Minibinder variants against DNA distortion polypeptide 3

The target was the bacterial DNA distortion polypeptide 3, or possibly one domain of it.

Target sequence: MSYRLIDFLNSDDAMLFTILAKNLKEKYACVCKVRLSEFLYSTQQEGSKEFYDEFQTVNLITVPFAIFDVTTGKLSATVFFNKNGFDGKGLLEAKGILCIGISDYKDVLISEDLAIFMV

Starting binder sequence: NELIETLTARVNAADTTEQIGVVAKEVSREVGEAAGRRAGPANAFIANVLIRRAASELRELRASTGGRAERRAQIEELQRTLLALLRLLELLQQ

Predicted starting complex, target first:
């Protein structure tokens, strides 16, 4: 088998990540491209077909940008580019997690939804 | 602080290419000067990218031959870029 390196972030992703990494309030941090299964776990019996199906659902969804509270370890919000969408939006919003769509990385600086997380 | 509030009001009130062009140059100058004095490498990079975007958006707006709806959209896009620059200016003054 043969592999080559690929870039983790395209330029828009890198700009958005950089703005967040430098301008979030001290209690928050951002990570990118994390599986939704890091935040959601099936309540079905482990080993059941239902458990396996629910695990696969969340394990195949990528959270583009996750903002978490470093003092509690809890997910506080997600960010995604509107042009890409976010398949986990409905699942996370059902649990009270704000999922914030933006059209351009510069909107991170002026978004009303993000203001409570920003310096 | 008072400067940022004044420039923000002027950005939001700009209706014409000439009006937004004047405030765009002033905003870009203020951010560029602040970034030169106080910015770390990441915020200086962000400032320079956004200043160049504002300049490009202004050039496109001045060259526009489109209708009223297209011109309004271009002004609104430049307004968002300038508001982002003013937010960055606020962060650089902290």
């Amino acid at each position: 088998m043969s592999y080559r390196l690929i870039d983790f972030l395209n330029s828009d992703d890198a700009m958005l990540f950089t703005i967040l990494a430098k301008n979030l309030k001290e209690k928050y941090a951002c990570v990118c491209k994390v599986r939704l299964s890091e935040f959601l776990y099936s309540t079905q019996q482990e080993g059941s077909k239902e458990f396996y199906d629910e695990f696969q659902t969340v394990n195949l969804i990528t959270v583009p940008f996750a903002i978490f509270d470093v003092t509690t370890g809890k997910l506080s919000a997600t960010v995604f580019f509107n042009k890409n969408g976010f398949d986990g939006k409905g699942l996370l919003e059902a649990k009270g997690i704000l999922c914030i769509g933006i059209s351009d990385y510069k909107d991170v600086l002026i978004s009303e939804d993000l203001a409570i997380f920003m310096v | 602080n008072e400067l940022i509030e004044t420039l923000t009001a002027r950005v939001n009130a700009a209706d014409t290419t000439e009006q937004i062009g004047v405030v765009a140059k002033e905003v870009s100058r203020e951010v560029g000067e602040a970034a030169g004095r106080r910015a770390g490498p990441a915020n200086a990079f962000i400032a320079n990218v956004l200043i160049r975007r504002a300049a490009s958006e202004l050039r496109e707006l001045r060259a526009s031959t489109g209708g009223r709806a297209e011109r309004r959209a271009q002004i609104e896009e430049l307004q968002r870029t300038l508001l982002a620059l003013l937010r960055l200016l606020e962060l650089l003054q902290q």

Nothing was tested in an assay, and every structure and effect on binding was computed.

The predicted binding call for R53M, in helix 3 of the binder, was no appreciable change. R53 had formed a salt bridge with target D104 and both hydrogen-bonded to and rested against target Y105, but it also lay near the positive charge of target K106. Methionine made only nonpolar contact with Y105 and K106, while binder E57 gained a salt bridge to K106 and binder R80 no longer sat close to that lysine. Better charge pairing may have offset the lost polar bonds. The starting design remained the running best.

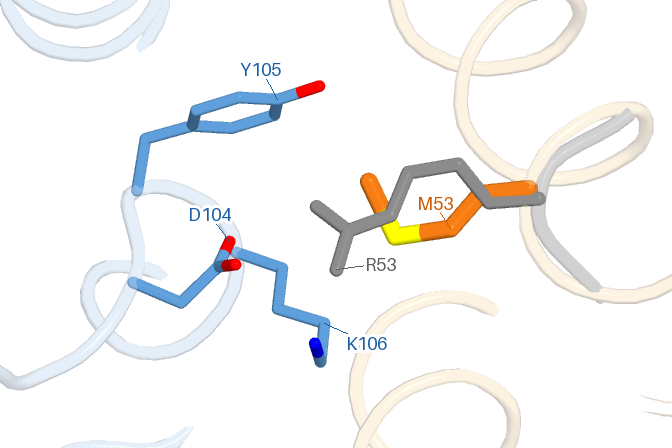
R53M beside target D104, Y105 and K106, with the old side chain in gray, the new one in orange and target residues in blue. Throughout, dashed lines are the polar contacts of just the one model drawn; the text follows the consensus of the predictions, so the two can differ.

With L88M, in helix 4, the modelled interface was likely better than that of the running best. Leucine had made no consistent contact with the target, whereas methionine lay against target L109. Its longer, more flexible side chain probably reached a hydrophobic surface that the branched leucine could not. L88M was carried forward.

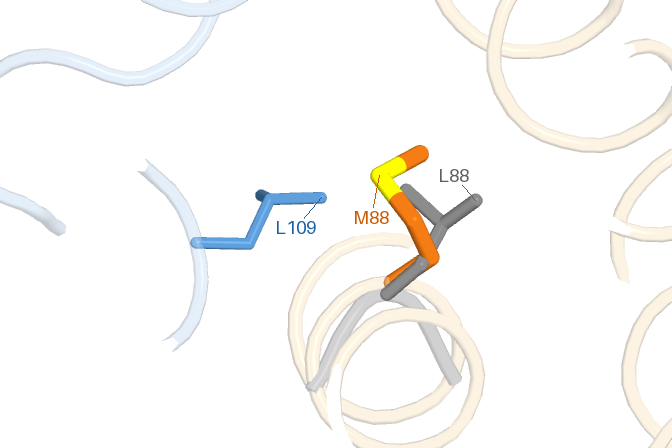
L88M shown with target L109.

The V49K variant, altered in helix 3, was predicted to be a weaker binder than the running best. Both valine and lysine touched target M15, but the hydrogen bond from binder R53 to target Y105 disappeared. A charged side chain may have suited the nonpolar methionine poorly, or disturbed R53 one helical turn away. V49 was kept.

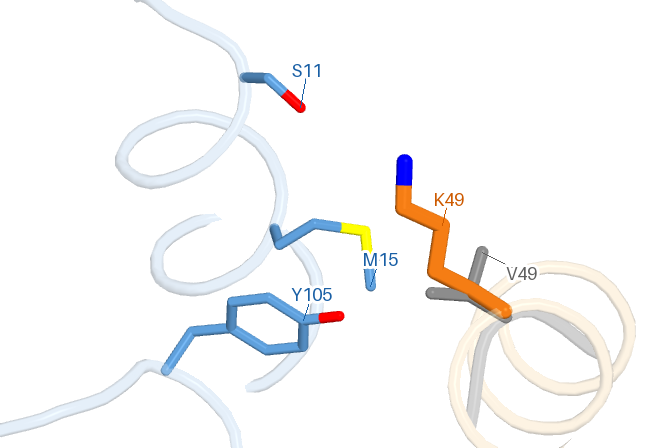
V49K with target S11, M15 and Y105.

E77D in helix 4, compared with the running best, was predicted to roughly preserve affinity. E77 had formed a salt bridge with target K106 while lying near the like charge of target D104. The shorter aspartate kept the bridge, added a backbone hydrogen bond with K106 and avoided D104. Elsewhere on the binder, E57 gained a salt bridge to K106, T81 traded packing against that lysine for a hydrogen bond, and L91 lost contact with target N23. These shifts apparently balanced out, and the replacement was not adopted.

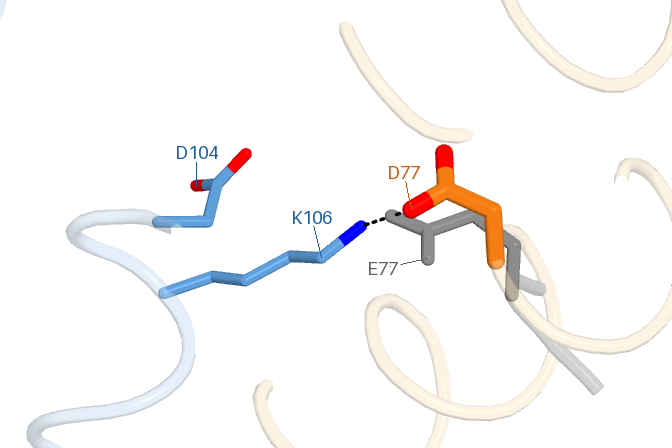
E77D next to target D104 and K106.

In silico, the E77Q variant's affinity declined sharply relative to the running best. The binder could not be placed on the target with confidence, so its new contacts were unknown. Glutamine is about the size of glutamate but carries no charge. Since aspartate had been tolerated, the negative charge facing target K106 seemed more important than the length of the side chain. E77 stayed.

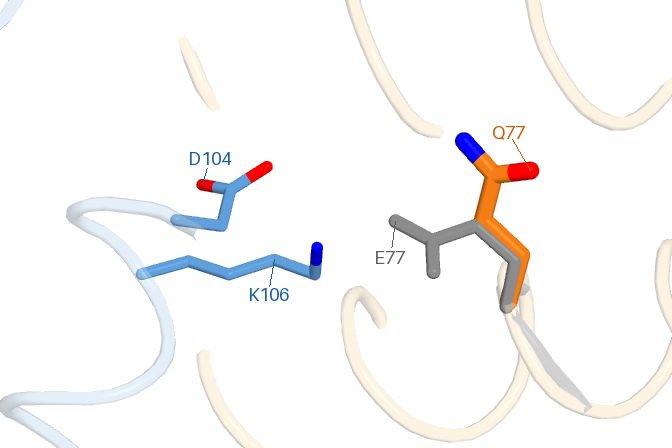
E77Q laid onto the earlier design's pose, with target D104 and K106.

In the predictions, N43L in helix 3 seemed to hurt binding badly. Asparagine had hydrogen-bonded to target N23. Leucine, whose side chain cannot make that bond, leaned on target K22 instead, and binder R80 lost its contact with target I110. The new nonpolar contact was apparently a poor substitute for the pairing of two amides, and the variant was dropped.

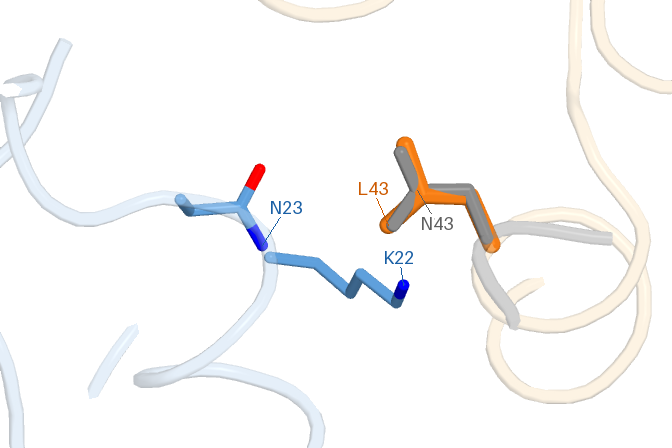
N43L with target K22 and N23.

The computed binding call for L91I, near the end of helix 4, was a gain. Isoleucine sat against target N23 and V119 just as leucine had, and the only added contact was packing between binder R53 and target Y105, also seen in the starting design. Moving the side-chain branch closer to the backbone may have adjusted the fit, though the contacts gave no clear explanation. The running best now carried L88M+L91I.

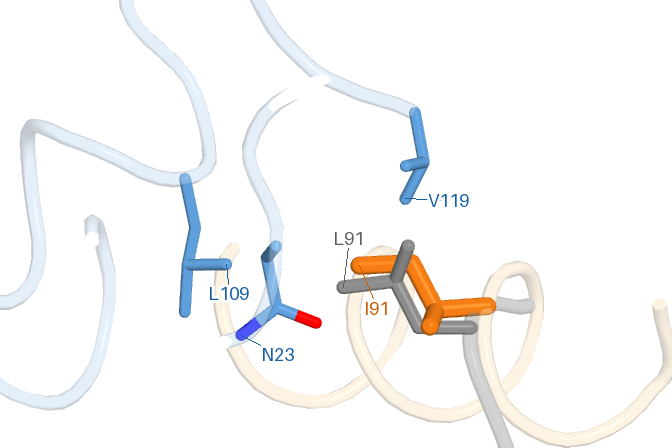
L91I among target N23, L109 and V119.

For R53V+E77D, the predicted interface was likely worse than that of the running best. Valine gave up the arginine's bonds to target D104 and Y105 and only grazed the tyrosine, while D77 scarcely reached target K106. Binder E57 gained a salt bridge and binder T81 a hydrogen bond to K106, apparently too little to make up for shortening two interface side chains. E77D alone had been neutral, which cast suspicion on the valine or the combination. Neither replacement was kept.

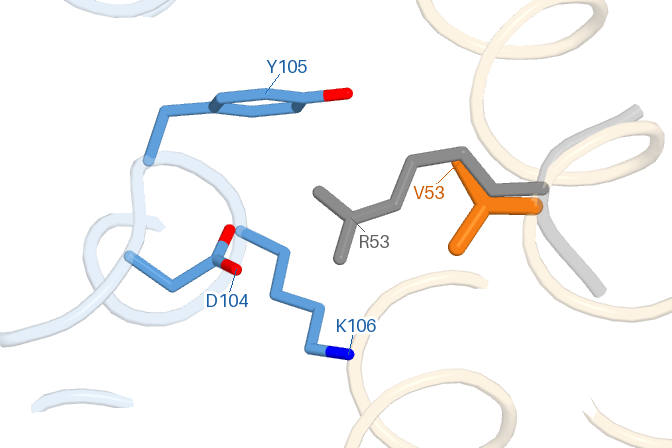
R53V with target D104, Y105 and K106.

The N43R variant was modelled as a much weaker binder than the running best. The hydrogen bond to target N23 was gone, the arginine made only glancing contact with target L109 and V119, and binder I91 also came away from N23. Together with the leucine result, this suggested that the position needed a short polar side chain able to pair with N23. N43 was retained.

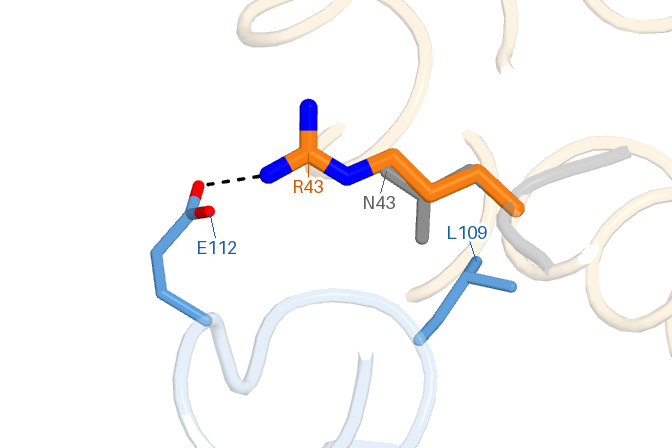
N43R with target L109 and E112, the old binder laid onto the new pose.

L83V in helix 4 was predicted to reduce affinity compared with the running best. Leucine had only brushed target I110, and valine made fuller contact with it, so the contacts did not explain the loss. One possibility is that valine, which branches at its beta carbon, was less comfortable in the helix. The running best kept L83.

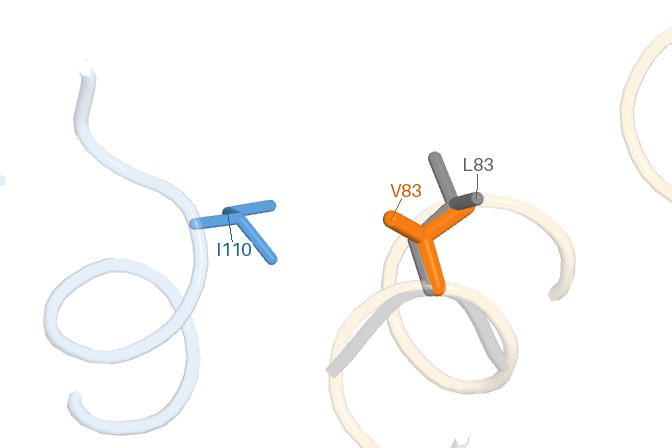
L83V beside target I110.

In silico, the affinity of the I46N+E77N variant fell far below that of the running best. No reliable binding arrangement emerged. I46, in helix 3, had covered target M15, T18 and I19, and E77 had paired with target K106. The variant thus put a polar amide at a largely hydrophobic patch and removed a salt bridge at the same time. Either could have been costly, and both replacements were discarded.

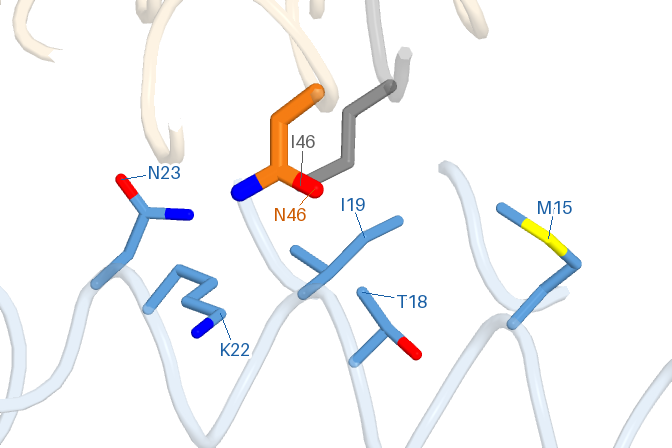
I46N with target M15, T18, I19, K22 and N23.

As modelled, I46L seemed to hurt binding severely. Where isoleucine had spanned target M15, T18 and I19, leucine met only I19. The two side chains have the same size and similar hydrophobicity, so the result suggested that this patch depended on shape, and in particular on where the side chain branched. I46 stayed in place.

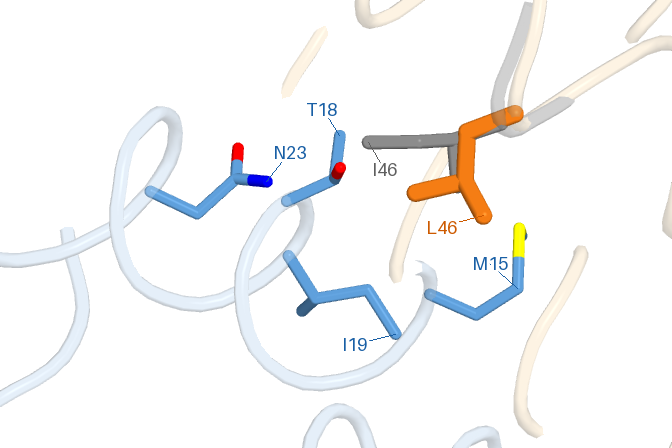
L46 and the original I46 of the I46L replacement, with target M15, T18, I19 and N23.

The predicted binding call for E77D, now made on the L88M+L91I design, was essentially no change. Aspartate again held the salt bridge to target K106, added a backbone hydrogen bond with it and stood clear of target D104. Binder E57 again paired with K106, and binder T81 switched from packing to hydrogen bonding. Either acid appeared able to serve here, and the running best was unchanged.

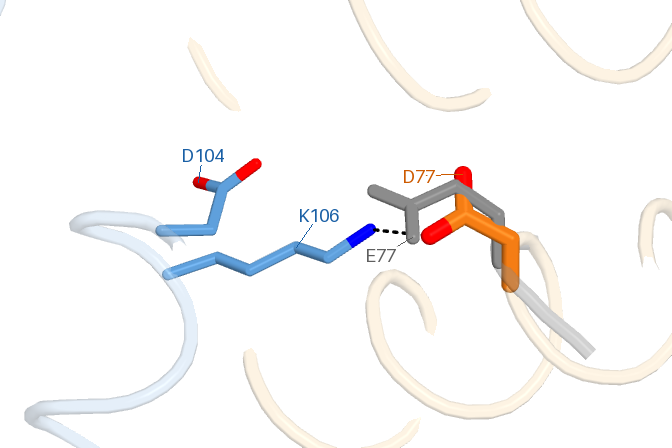
E77D shown with target D104 and K106.

With N43R+V49K, both in helix 3, the computed interface was likely far worse than that of the running best. The complex was too uncertain for contacts to be read. The variant removed the asparagine that had bonded to target N23 and put a charge where valine had met target M15. Each replacement had been unfavorable alone, and there was no sign that one rescued the other. The pair was set aside.

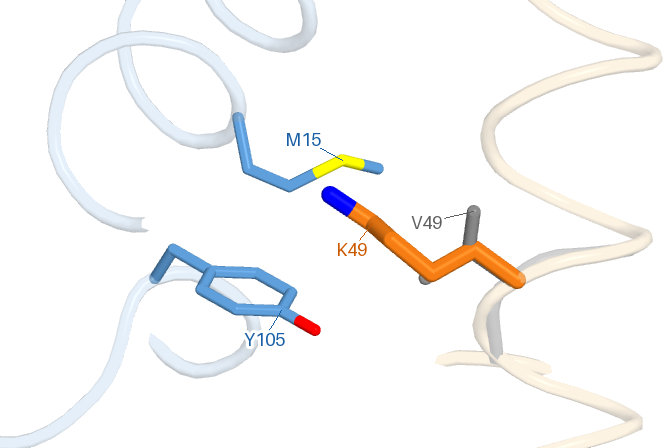
V49K laid onto the earlier design's pose, with target M15 and Y105.

The L83M variant was predicted to be little different from the running best in binding. Methionine, like leucine, made only marginal contact with target I110. Both residues are well suited to helices, which fitted the idea that the earlier loss with valine came from the binder's own structure. The replacement was not carried forward.

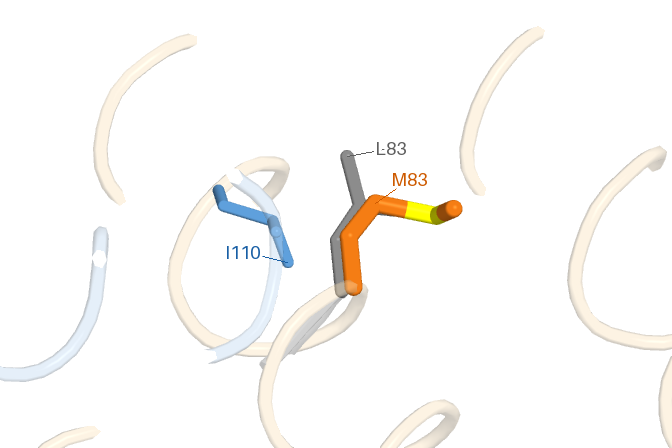
L83M beside target I110.

A84W in helix 4, compared with the running best, was expected to reduce affinity greatly. Alanine had nestled against target K106 and L109, and with tryptophan the binder had no dependable placement. A methyl group in contact with the target implies a close approach of the helix, which probably left no room for a large indole ring. A84 was kept.

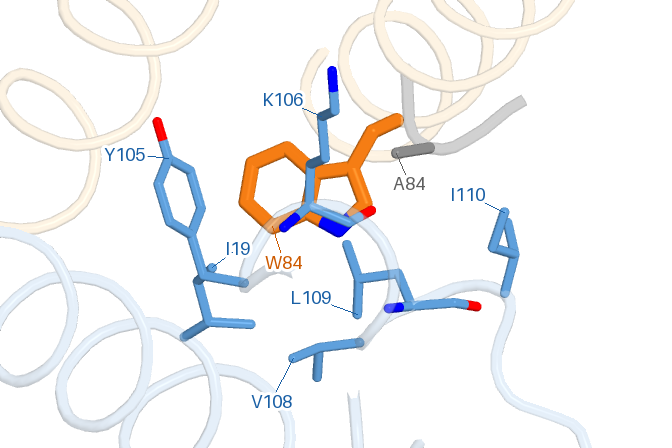
A84W with target I19, Y105, K106, V108, L109 and I110.

In silico, the R53E+Q94T variant's affinity was on par with the running best. Reversing the charge at binder position 53 swapped its partners: glutamate formed a salt bridge with target K106 and sat near the like charge of target D104, while still hydrogen-bonding to target Y105. Binder L50 gained contacts with Y105 and K106. At the binder's tail, Q94 had just reached target V119, and threonine made no lasting contact. With opposite charges so close together on the target, either charge at 53 may have met one attraction and one repulsion. Neither replacement was adopted.

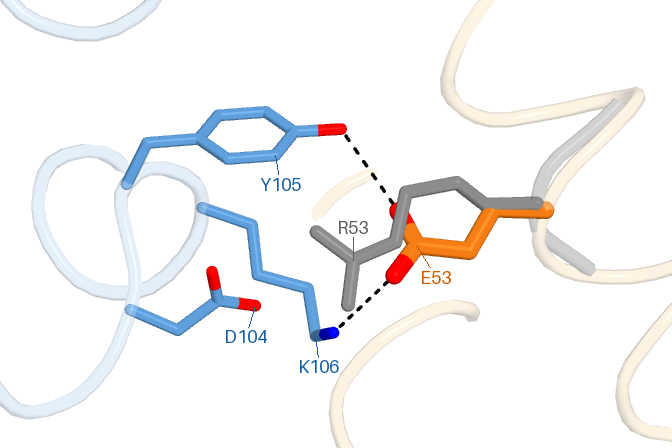
R53E with target D104, Y105 and K106.

In the predictions, R38S+I91L seemed to help binding. Binder position 38 lay in a loop, where neither arginine nor serine made sustained contact with the target. I91L restored the original leucine, still against target N23 and V119. The contacts therefore did not account for the gain. The variant differed only by R38S from the earlier L88M design, which had already been surpassed, so the serine may have acted indirectly through loop shape or overall charge. This variant became the running best.

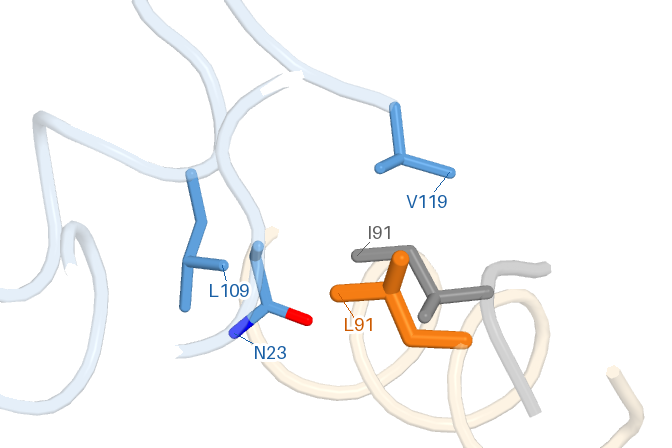
I91L among target N23, L109 and V119.

The computed binding call for R53Y+L91I was a large loss. Tyrosine lay against target K106 but made none of the arginine's bonds to target D104 and Y105. Isoleucine only skimmed target N23 and L109, where leucine had rested on N23 and V119, and binder A84 lost contact with K106. L91I had been favorable before, so the bulky ring may have shifted the binder, but the two replacements were not separated in this background. Both were dropped.

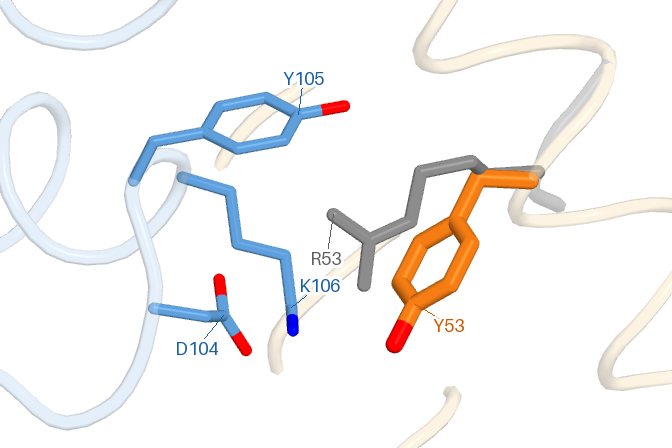
R53Y with target D104, Y105 and K106.

The best design overall was the starting binder with R38S+L88M. It was predicted to bind far better than the start, and its interface was modelled with confidence.

Final binder sequence: NELIETLTARVNAADTTEQIGVVAKEVSREVGEAAGRSAGPANAFIANVLIRRAASELRELRASTGGRAERRAQIEELQRTLLALLRMLELLQQ

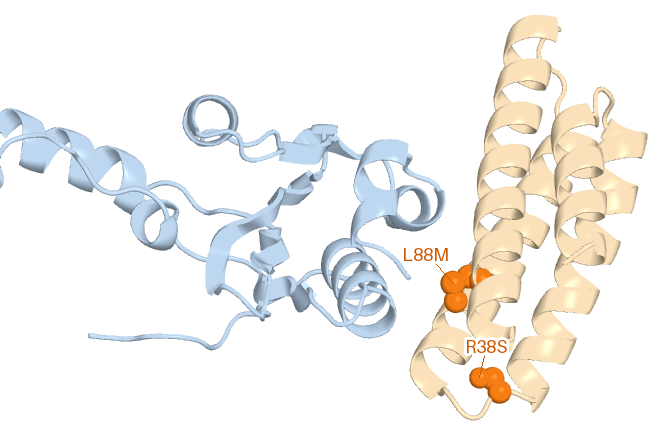
The whole final complex, with the target in pale blue, the binder in pale orange and the side chains that differ from the start as orange spheres.

Against this target, the predictions favored a closely fitted pair of helices. On binder helix 3, they favored asparagine at 43 to hydrogen-bond with target N23, isoleucine at 46 to cover target M15, T18 and I19, and a small nonpolar residue at 49 against M15, with A42 resting on target K22. Position 53, facing target D104, Y105 and K106, accepted long, flexible side chains of differing charge. On helix 4, they favored an acid at 77 for target K106, a small residue at 84, and methionine at 88 to reach target L109. Leucine or isoleucine at 91 met target N23 and V119, with the preference depending on the accompanying replacements. Binder R80, T81 and R87 also made contact but were never varied, and serine was favored at loop position 38 for reasons the contacts left open.

The predictions argued most strongly against neutralizing binder position 77, putting a bulky ring at 84, or replacing N43 or I46, even with an isomer in the latter case. They also disfavored lysine at 49, valine at 83, and the paired replacements that put valine or tyrosine at 53.